Reading a nanobody interface on archaeal ribosomal protein uL29

The binder covers a helical surface of uL29, a protein of the archaeal large ribosomal subunit. Two stretches of helix present isoleucine and methionine side chains among charged and polar neighbors.

Target sequence: MAILRNKEIRSMNKDQLITKMADLNRELIKYRSQIAMGTLPENPGRIKLIKKTIAKIKTSMNNQQEEVKKSNA

Starting nanobody: QVQLQESGGGLVQPGGSLRLSCAASGDVSSILVMGWYRQSPGKQRELVATIINDGFPYHVYSVKGRFTISRENAKNAWYLQMNSLKPEDTGVYYCHAILLNTRRSWGQGTQVTVSS

Co-folded model of the target and the binder:
Amino acid sequence: MAILRNKEIRSMNKDQLITKMADLNRELIKYRSQIAMGTLPENPGRIKLIKKTIAKIKTSMNNQQEEVKKSNA
Amino acid sequence: QVQLQESGGGLVQPGGSLRLSCAASGDVSSILVMGWYRQSPGKQRELVATIINDGFPYHVYSVKGRFTISRENAKNAWYLQMNSLKPEDTGVYYCHAILLNTRRSWGQGTQVTVSS
Repeated sequence: MAILRNKEIRSMNKDQLITKMADLNRELIKYRSQIAMGTLPENPGRIKLIKKTIAKIKTSMNNQQEEVKKSNA
Repeated sequence: QVQLQESGGGLVQPGGSLRLSCAASGDVSSILVMGWYRQSPGKQRELVATIINDGFPYHVYSVKGRFTISRENAKNAWYLQMNSLKPEDTGVYYCHAILLNTRRSWGQGTQVTVSS
């Protein structure tokens, strides 16, 4: 089950993509901490999905050929 | 809490180079994403570049190939190397962090002026 579909990633602006990557990395850090303490991950299949989704987002950000919109903090 | 301090701004001629530094203090291990934003007078603050804690860099199209974001873990410092500077790069450059606890932190800014 995909965390984000390619359609969804294509509709997100750069700030949304960066924020989503931060959220996914936050989840991954939580899983790494659990494993380091000797605890089995709650959902090991989700770790693979998170890594795949991060890779899809990185590819999308690298393939941007024009600036459609700019976000401000 | 994380505190960010920019440095390295200044006046430079078109075609010149500057290196901006962002020093982080406090709970620096909580930083997930570092970024550089800039703001010209009368305009909104805009993204320039980001780097994730896994080392993945992103640069907006207008600076790609000219600017490089990087990290030096030993010094808790992040850099923006700016080459081939243009007058349109003039503005106040801000360091920005997204933290583990979802909070965001901003530096106070450093002025970059590229005189035509």

All structures here are predicted, and each outcome is a computed interface score rather than a measurement. Numbering runs sequentially along each chain, without an antibody scheme. Replacements are always in the binder, and each design is built on and compared with the best so far, the reference.

The first design is Thr102→Gln in CDR3, where threonine rests against target Arg26. It scores below the reference. The model cannot place it reliably, so the contacts offer no explanation.

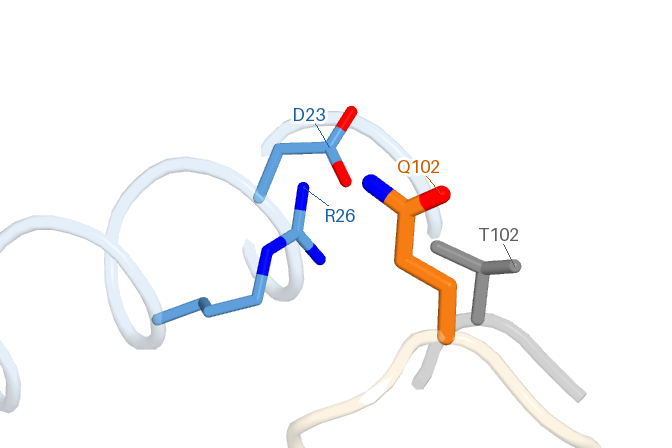
Thr102→Gln near target Asp23 and Arg26, with the old side chain gray, the new one orange and target residues blue. Here and below, any dashes link polar atoms that lie close in one sampled model; some don't hold up in repeat predictions, and the text doesn't count them.

Phe56→Gln replaces a CDR2 ring lying against target Met21, Lys58, Met61 and Asn62. The score falls far below the reference, with no dependable pose. A polar amide is probably a poor cover for methionines and the hydrocarbon stem of a lysine.

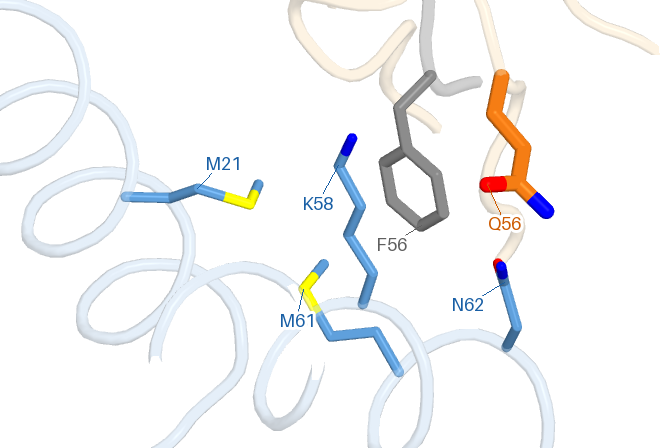
Phe56→Gln with target Met21, Lys58, Met61 and Asn62.

Val33→Lys + Arg104→Glu changes a CDR1 contact with target Ile18 and a CDR3 hydrogen bond to target Thr19. This design lands far below the reference, and its placement is uncertain. A long, charged side chain beside isoleucine could be costly, as could the charge reversal at 104.

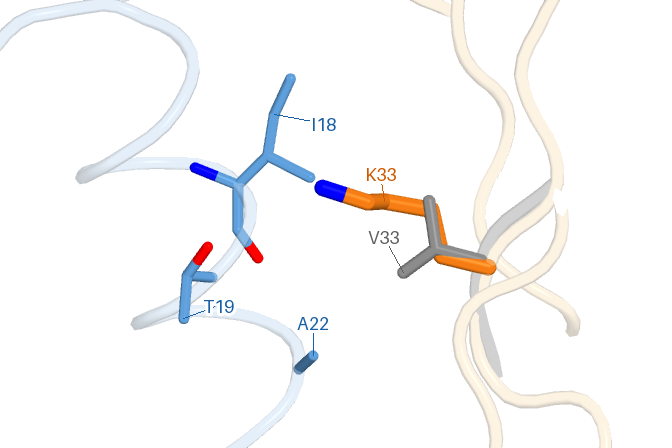
Val33→Lys overlaid on the reference pose, with target Ile18, Thr19 and Ala22.

Thr50→Val alters a CDR2 residue that also touches target Ile18. It scores above the reference and takes its place. Valine keeps the contact, while binder Phe56 loses touch with target Asn62. Swapping a hydroxyl for a methyl preserves the shape and likely makes a better nonpolar partner for isoleucine.

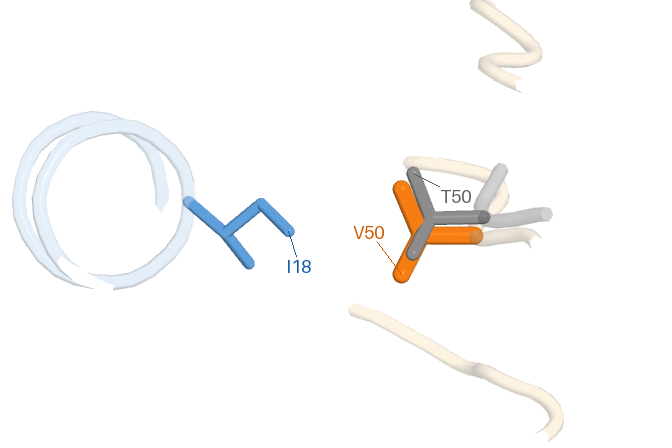
Thr50→Val with target Ile18.

Next is Phe56→Asp + Tyr58→His + Leu100→Glu + Asn101→Tyr. In this reference, Phe56 contacts target Lys58, and Tyr58 meets target Lys14, Met61 and Gln65. Leu100 touches target Ile29 and hydrogen-bonds through its backbone to target Arg26, while Asn101 has no regular partner. The result is far below the reference, without a reliable pose. Making three contact residues more polar may remove too much hydrophobic surface.

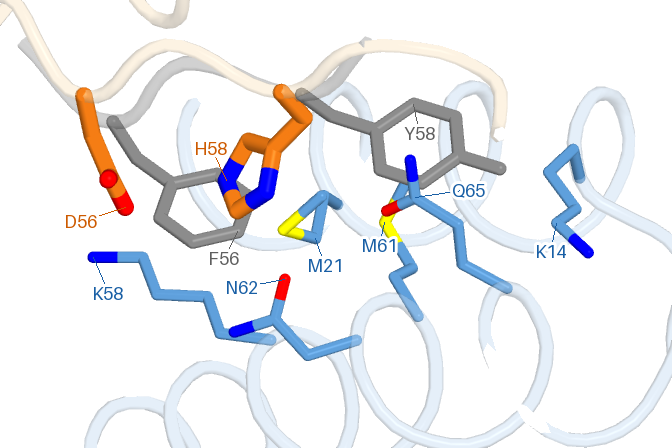
Tyr58→His and Phe56→Asp overlaid on the reference pose, with target Lys14, Met21, Lys58, Met61, Asn62 and Gln65.

His59→Asn changes a CDR2 residue whose backbone hydrogen-bonds to target Gln65. It scores below the reference. Asparagine makes no lasting contact, which suggests that the side chain influences how the backbone sits.

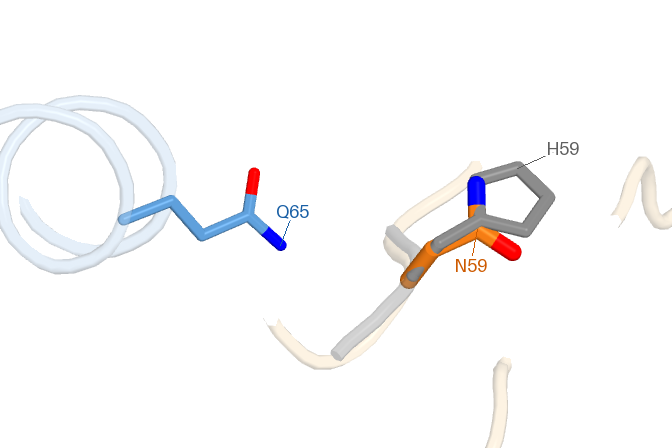
His59→Asn with target Gln65.

Phe56→Gln returns, now alongside Val50, replacing the ring that lies against target Lys58. The design scores far below the reference. Glutamine only grazes that lysine, and binder Val33, Lys64 and Leu100 lose their contacts with target Ile18, Gln65 and Ile29, respectively. The ring seems to help seat the whole binder.

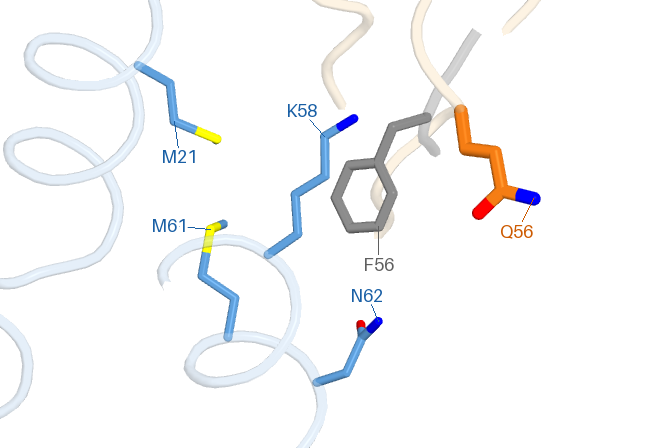
Phe56→Gln with target Met21, Lys58, Met61 and Asn62.

Phe56→Tyr adds a hydroxyl to that same ring beside target Lys58. The score ends up far below the reference, and no trustworthy pose emerges. Being aromatic is evidently insufficient, perhaps because this spot cannot accommodate a hydroxyl at the ring's tip.

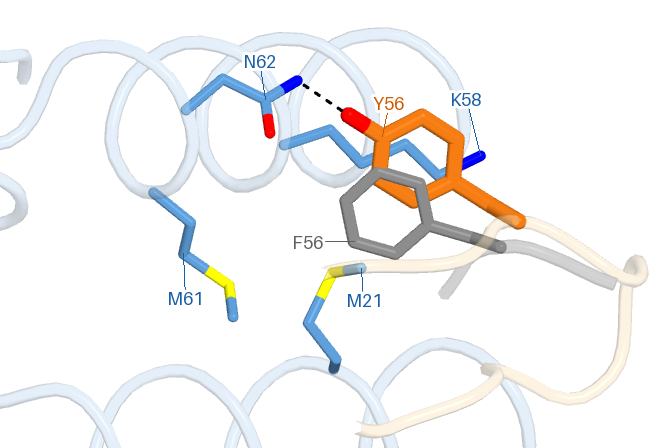
Phe56→Tyr with target Met21, Lys58, Met61 and Asn62.

His59→Tyr + Leu99→Tyr changes two residues with backbone hydrogen bonds, to target Gln65 and Arg26 respectively. The pair scores below the reference. Both bonds survive, though binder Lys64 leaves target Gln65. The new rings add no contacts, but that does little to explain the decline.

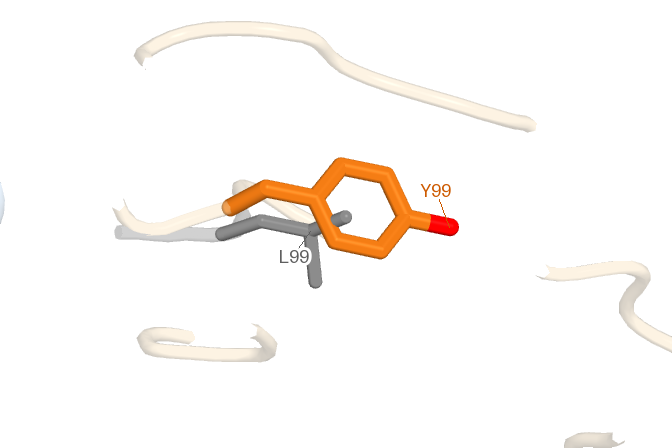
Leu99→Tyr, with no target residue near enough to draw.

Tyr58→Gln replaces the CDR2 ring spanning target Lys14, Met61 and Gln65. It comes in far below the reference, with the binder's position unresolved. Glutamine can hydrogen-bond, but probably lacks the broad face needed to bridge the two helices.

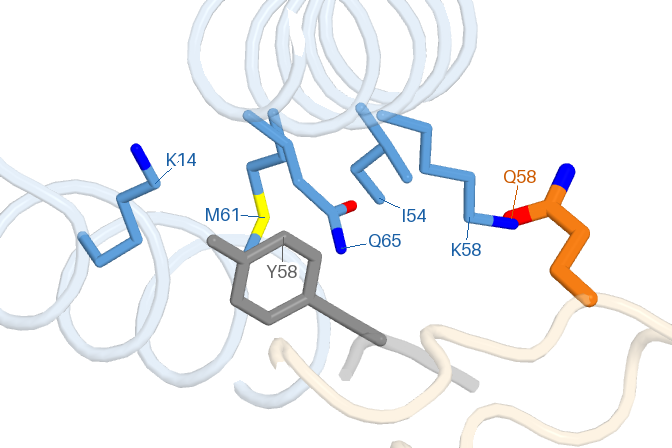
Tyr58→Gln overlaid on the reference pose, with target Lys14, Ile54, Lys58, Met61 and Gln65.

Asn53→Phe + Tyr58→Lys changes that tyrosine along with a CDR2 residue that only brushes target Asn25 and Ile29. This scores far below the reference and gives no credible pose. Losing the tyrosine could suffice, and a lysine near target Lys14 may add repulsion.

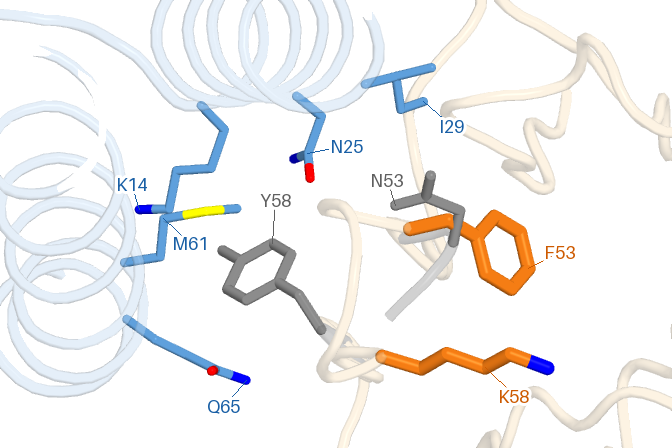
Tyr58→Lys and Asn53→Phe overlaid on the reference pose, with target Lys14, Asn25, Ile29, Met61 and Gln65.

Asn53→Gly + Phe56→Leu trims both the light contact with target Asn25 and Ile29 and the ring against target Lys58. The score is below the reference. Glycine finds no steady partner, and leucine hardly reaches the lysine. Binder Asp54 loses its salt bridge to that lysine, and binder Lys64 and Leu100 slip off target Gln65 and Ile29. Leucine may be too small, or glycine may loosen the loop.

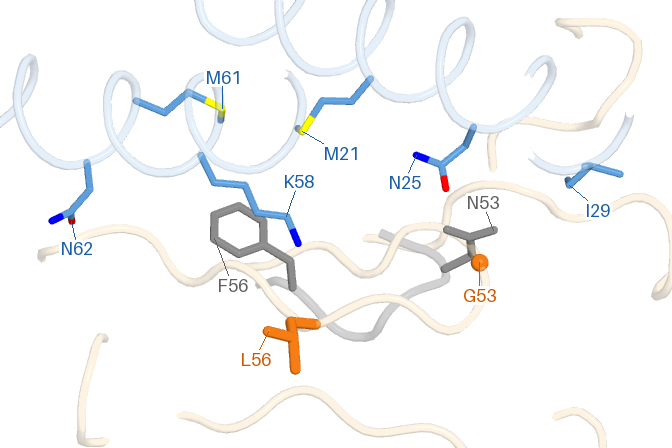
Phe56→Leu and Asn53→Gly with target Met21, Asn25, Ile29, Lys58, Met61 and Asn62.

Leu100→Glu replaces the CDR3 side chain touching target Ile29, on a backbone bonded to target Arg26. It scores below the reference. That bond remains and binder Asn53 settles against target Asn25, but the Ile29 contact goes, along with the hydrogen bonds from binder Leu99 and Arg104. Glutamate forms no salt bridge with Arg26, so nonpolar contact appears more useful here than opposite charge.

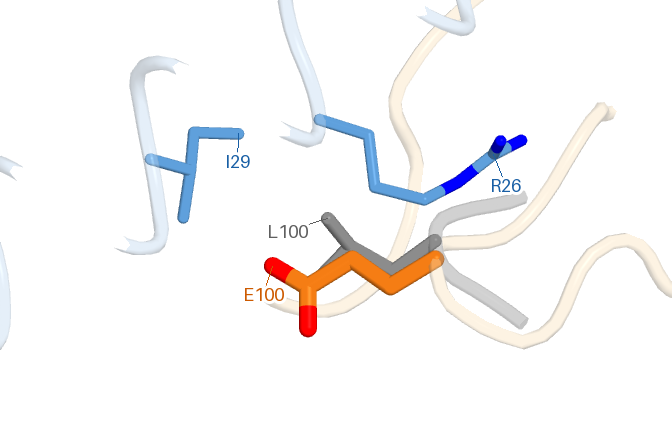
Leu100→Glu with target Arg26 and Ile29.

Phe56→Trp + Thr102→Gln changes the residues lying against target Lys58 and Arg26, respectively. The design scores above the reference and succeeds it, carrying both replacements forward. Tryptophan covers target Met21, Lys58 and Met61, glutamine just skims target Asp23 and Arg26, and binder Lys64 loses target Gln65. Since Gln102 alone lowered the starting design's score, the broader ring is a plausible cause, but it is never tested alone.

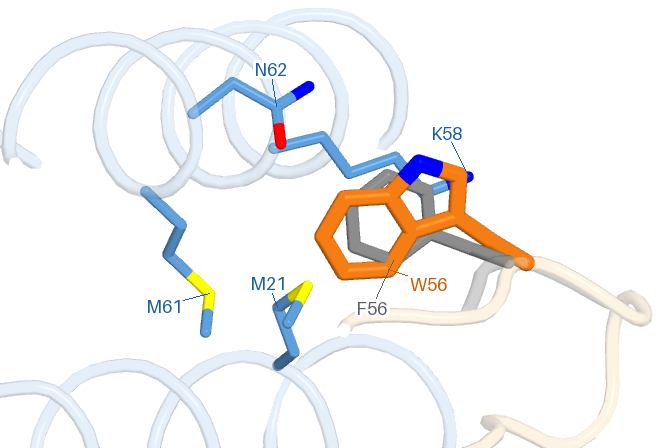
Phe56→Trp with target Met21, Lys58, Met61 and Asn62.

Tyr58→Val replaces a ring that contacts target Lys14, Met61 and Gln65 and now also hydrogen-bonds to Gln65. The score drops far below the reference, with no settled pose. Valine presumably has too little reach, and its side chain cannot hydrogen-bond.

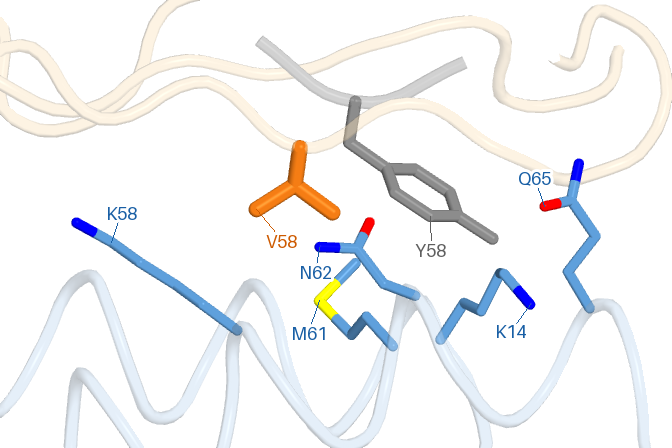
Tyr58→Val with target Lys14, Lys58, Met61, Asn62 and Gln65.

In Ile52→Ser + Asn53→His + His59→Pro + Leu100→Thr, the outgoing CDR2 isoleucine touches target Met21, and the asparagine brushes target Asn25 and Ile29. The histidine and leucine make backbone bonds to target Gln65 and Arg26, with leucine also touching Ile29. Together they score far below the reference, leaving the pose in doubt. Two hydrophobic side chains shrink and proline restricts the backbone, any of which might matter.

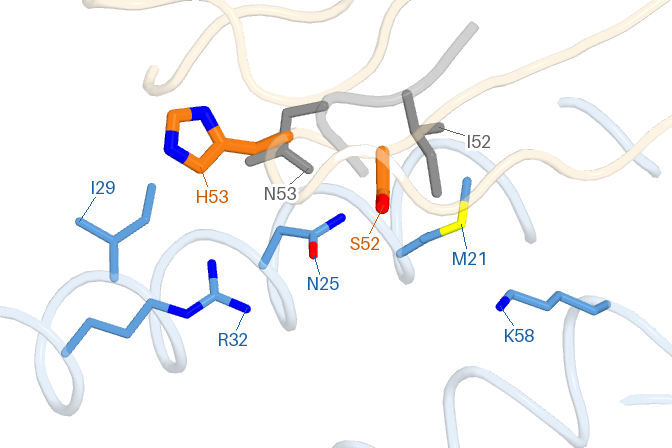
Ile52→Ser and Asn53→His with target Met21, Asn25, Ile29, Arg32 and Lys58.

Ile52→Phe + Asn53→Asp + Tyr58→Leu + Arg104→Lys changes, in order, the contact with target Met21, the light touch on Asn25 and Ile29, the ring across Lys14, Met61 and Gln65, and the bond to Thr19. It scores far below the reference. Phenylalanine reaches target Ile18, Met21 and Met61, but aspartate has no stable partner, leucine keeps only Met61, and lysine scarcely meets Thr19. The lost ring and hydrogen bonds may outweigh the added contact.

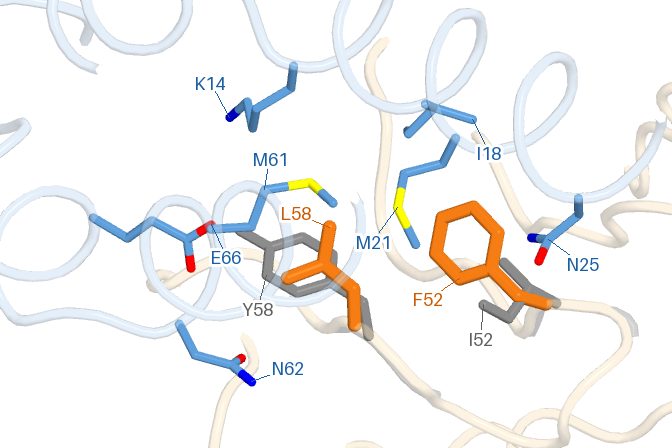
Tyr58→Leu and Ile52→Phe with target residues including Lys14, Ile18, Met21 and Met61.

Val33→Asn + Pro57→Arg + Leu99→Phe + Arg103→Gly replaces a valine touching target Ile18 and Ala22, plus three residues with no consistent contact in this reference. The design scores above the reference, and all four are kept. Asn33 hydrogen-bonds to the backbone of target Ile18, and Phe99 uses its own backbone to bond to target Arg26. Gly103 lightly touches Arg26, while Arg57 has no steady partner. Binder Tyr37, Asn53 and Val60 gain contacts with target Asp15, Asn25 and Lys14, respectively. The binder may be seating more closely, though no single replacement can be credited.

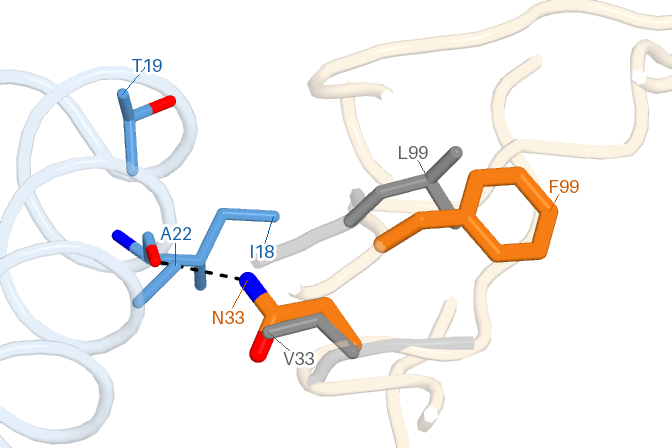
Val33→Asn and Leu99→Phe with target Ile18, Thr19 and Ala22.

That design is the best overall, combining Val33→Asn + Thr50→Val + Phe56→Trp + Pro57→Arg + Leu99→Phe + Thr102→Gln + Arg103→Gly. It scores far above the start, and its predicted interface is moderately confident.

Final nanobody: QVQLQESGGGLVQPGGSLRLSCAASGDVSSILNMGWYRQSPGKQRELVAVIINDGWRYHVYSVKGRFTISRENAKNAWYLQMNSLKPEDTGVYYCHAIFLNQGRSWGQGTQVTVSS

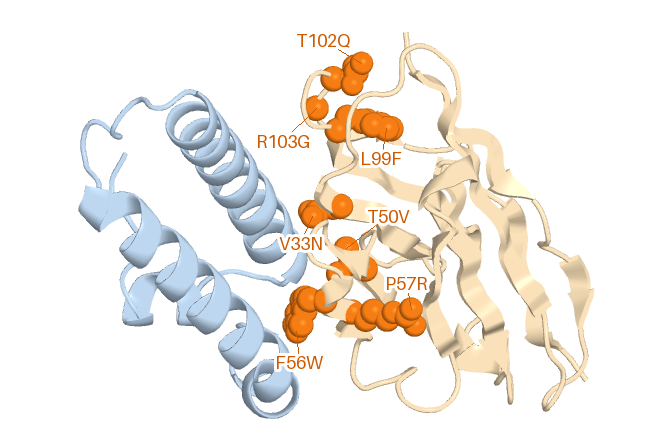
The final complex, with the target pale blue, the binder pale orange and side chains that differ from the start as orange spheres.

The predictions favor a nonpolar center over target Ile18, Met21 and Met61. On the binder, that means valine at 50, a hydrophobic residue such as isoleucine at 52, and tryptophan or phenylalanine at 56. They also favor keeping Tyr58, whose ring spans target Lys14 and Met61 while its hydroxyl can hydrogen-bond, and Leu100 against target Ile29.

Around that center, the final model has polar links from binder to target: Asp54 to Lys58, Arg104 to Asp15 and Thr19, Tyr37 to Asp15, Asn53 to Asn25, Asn33 to the Ile18 backbone, and the backbone at 99 and 100 to Arg26. Their individual worth is mostly untested. The predictions disfavor glutamine or tyrosine at 56, asparagine at 59, glutamate at 100, and every design that gives up Tyr58.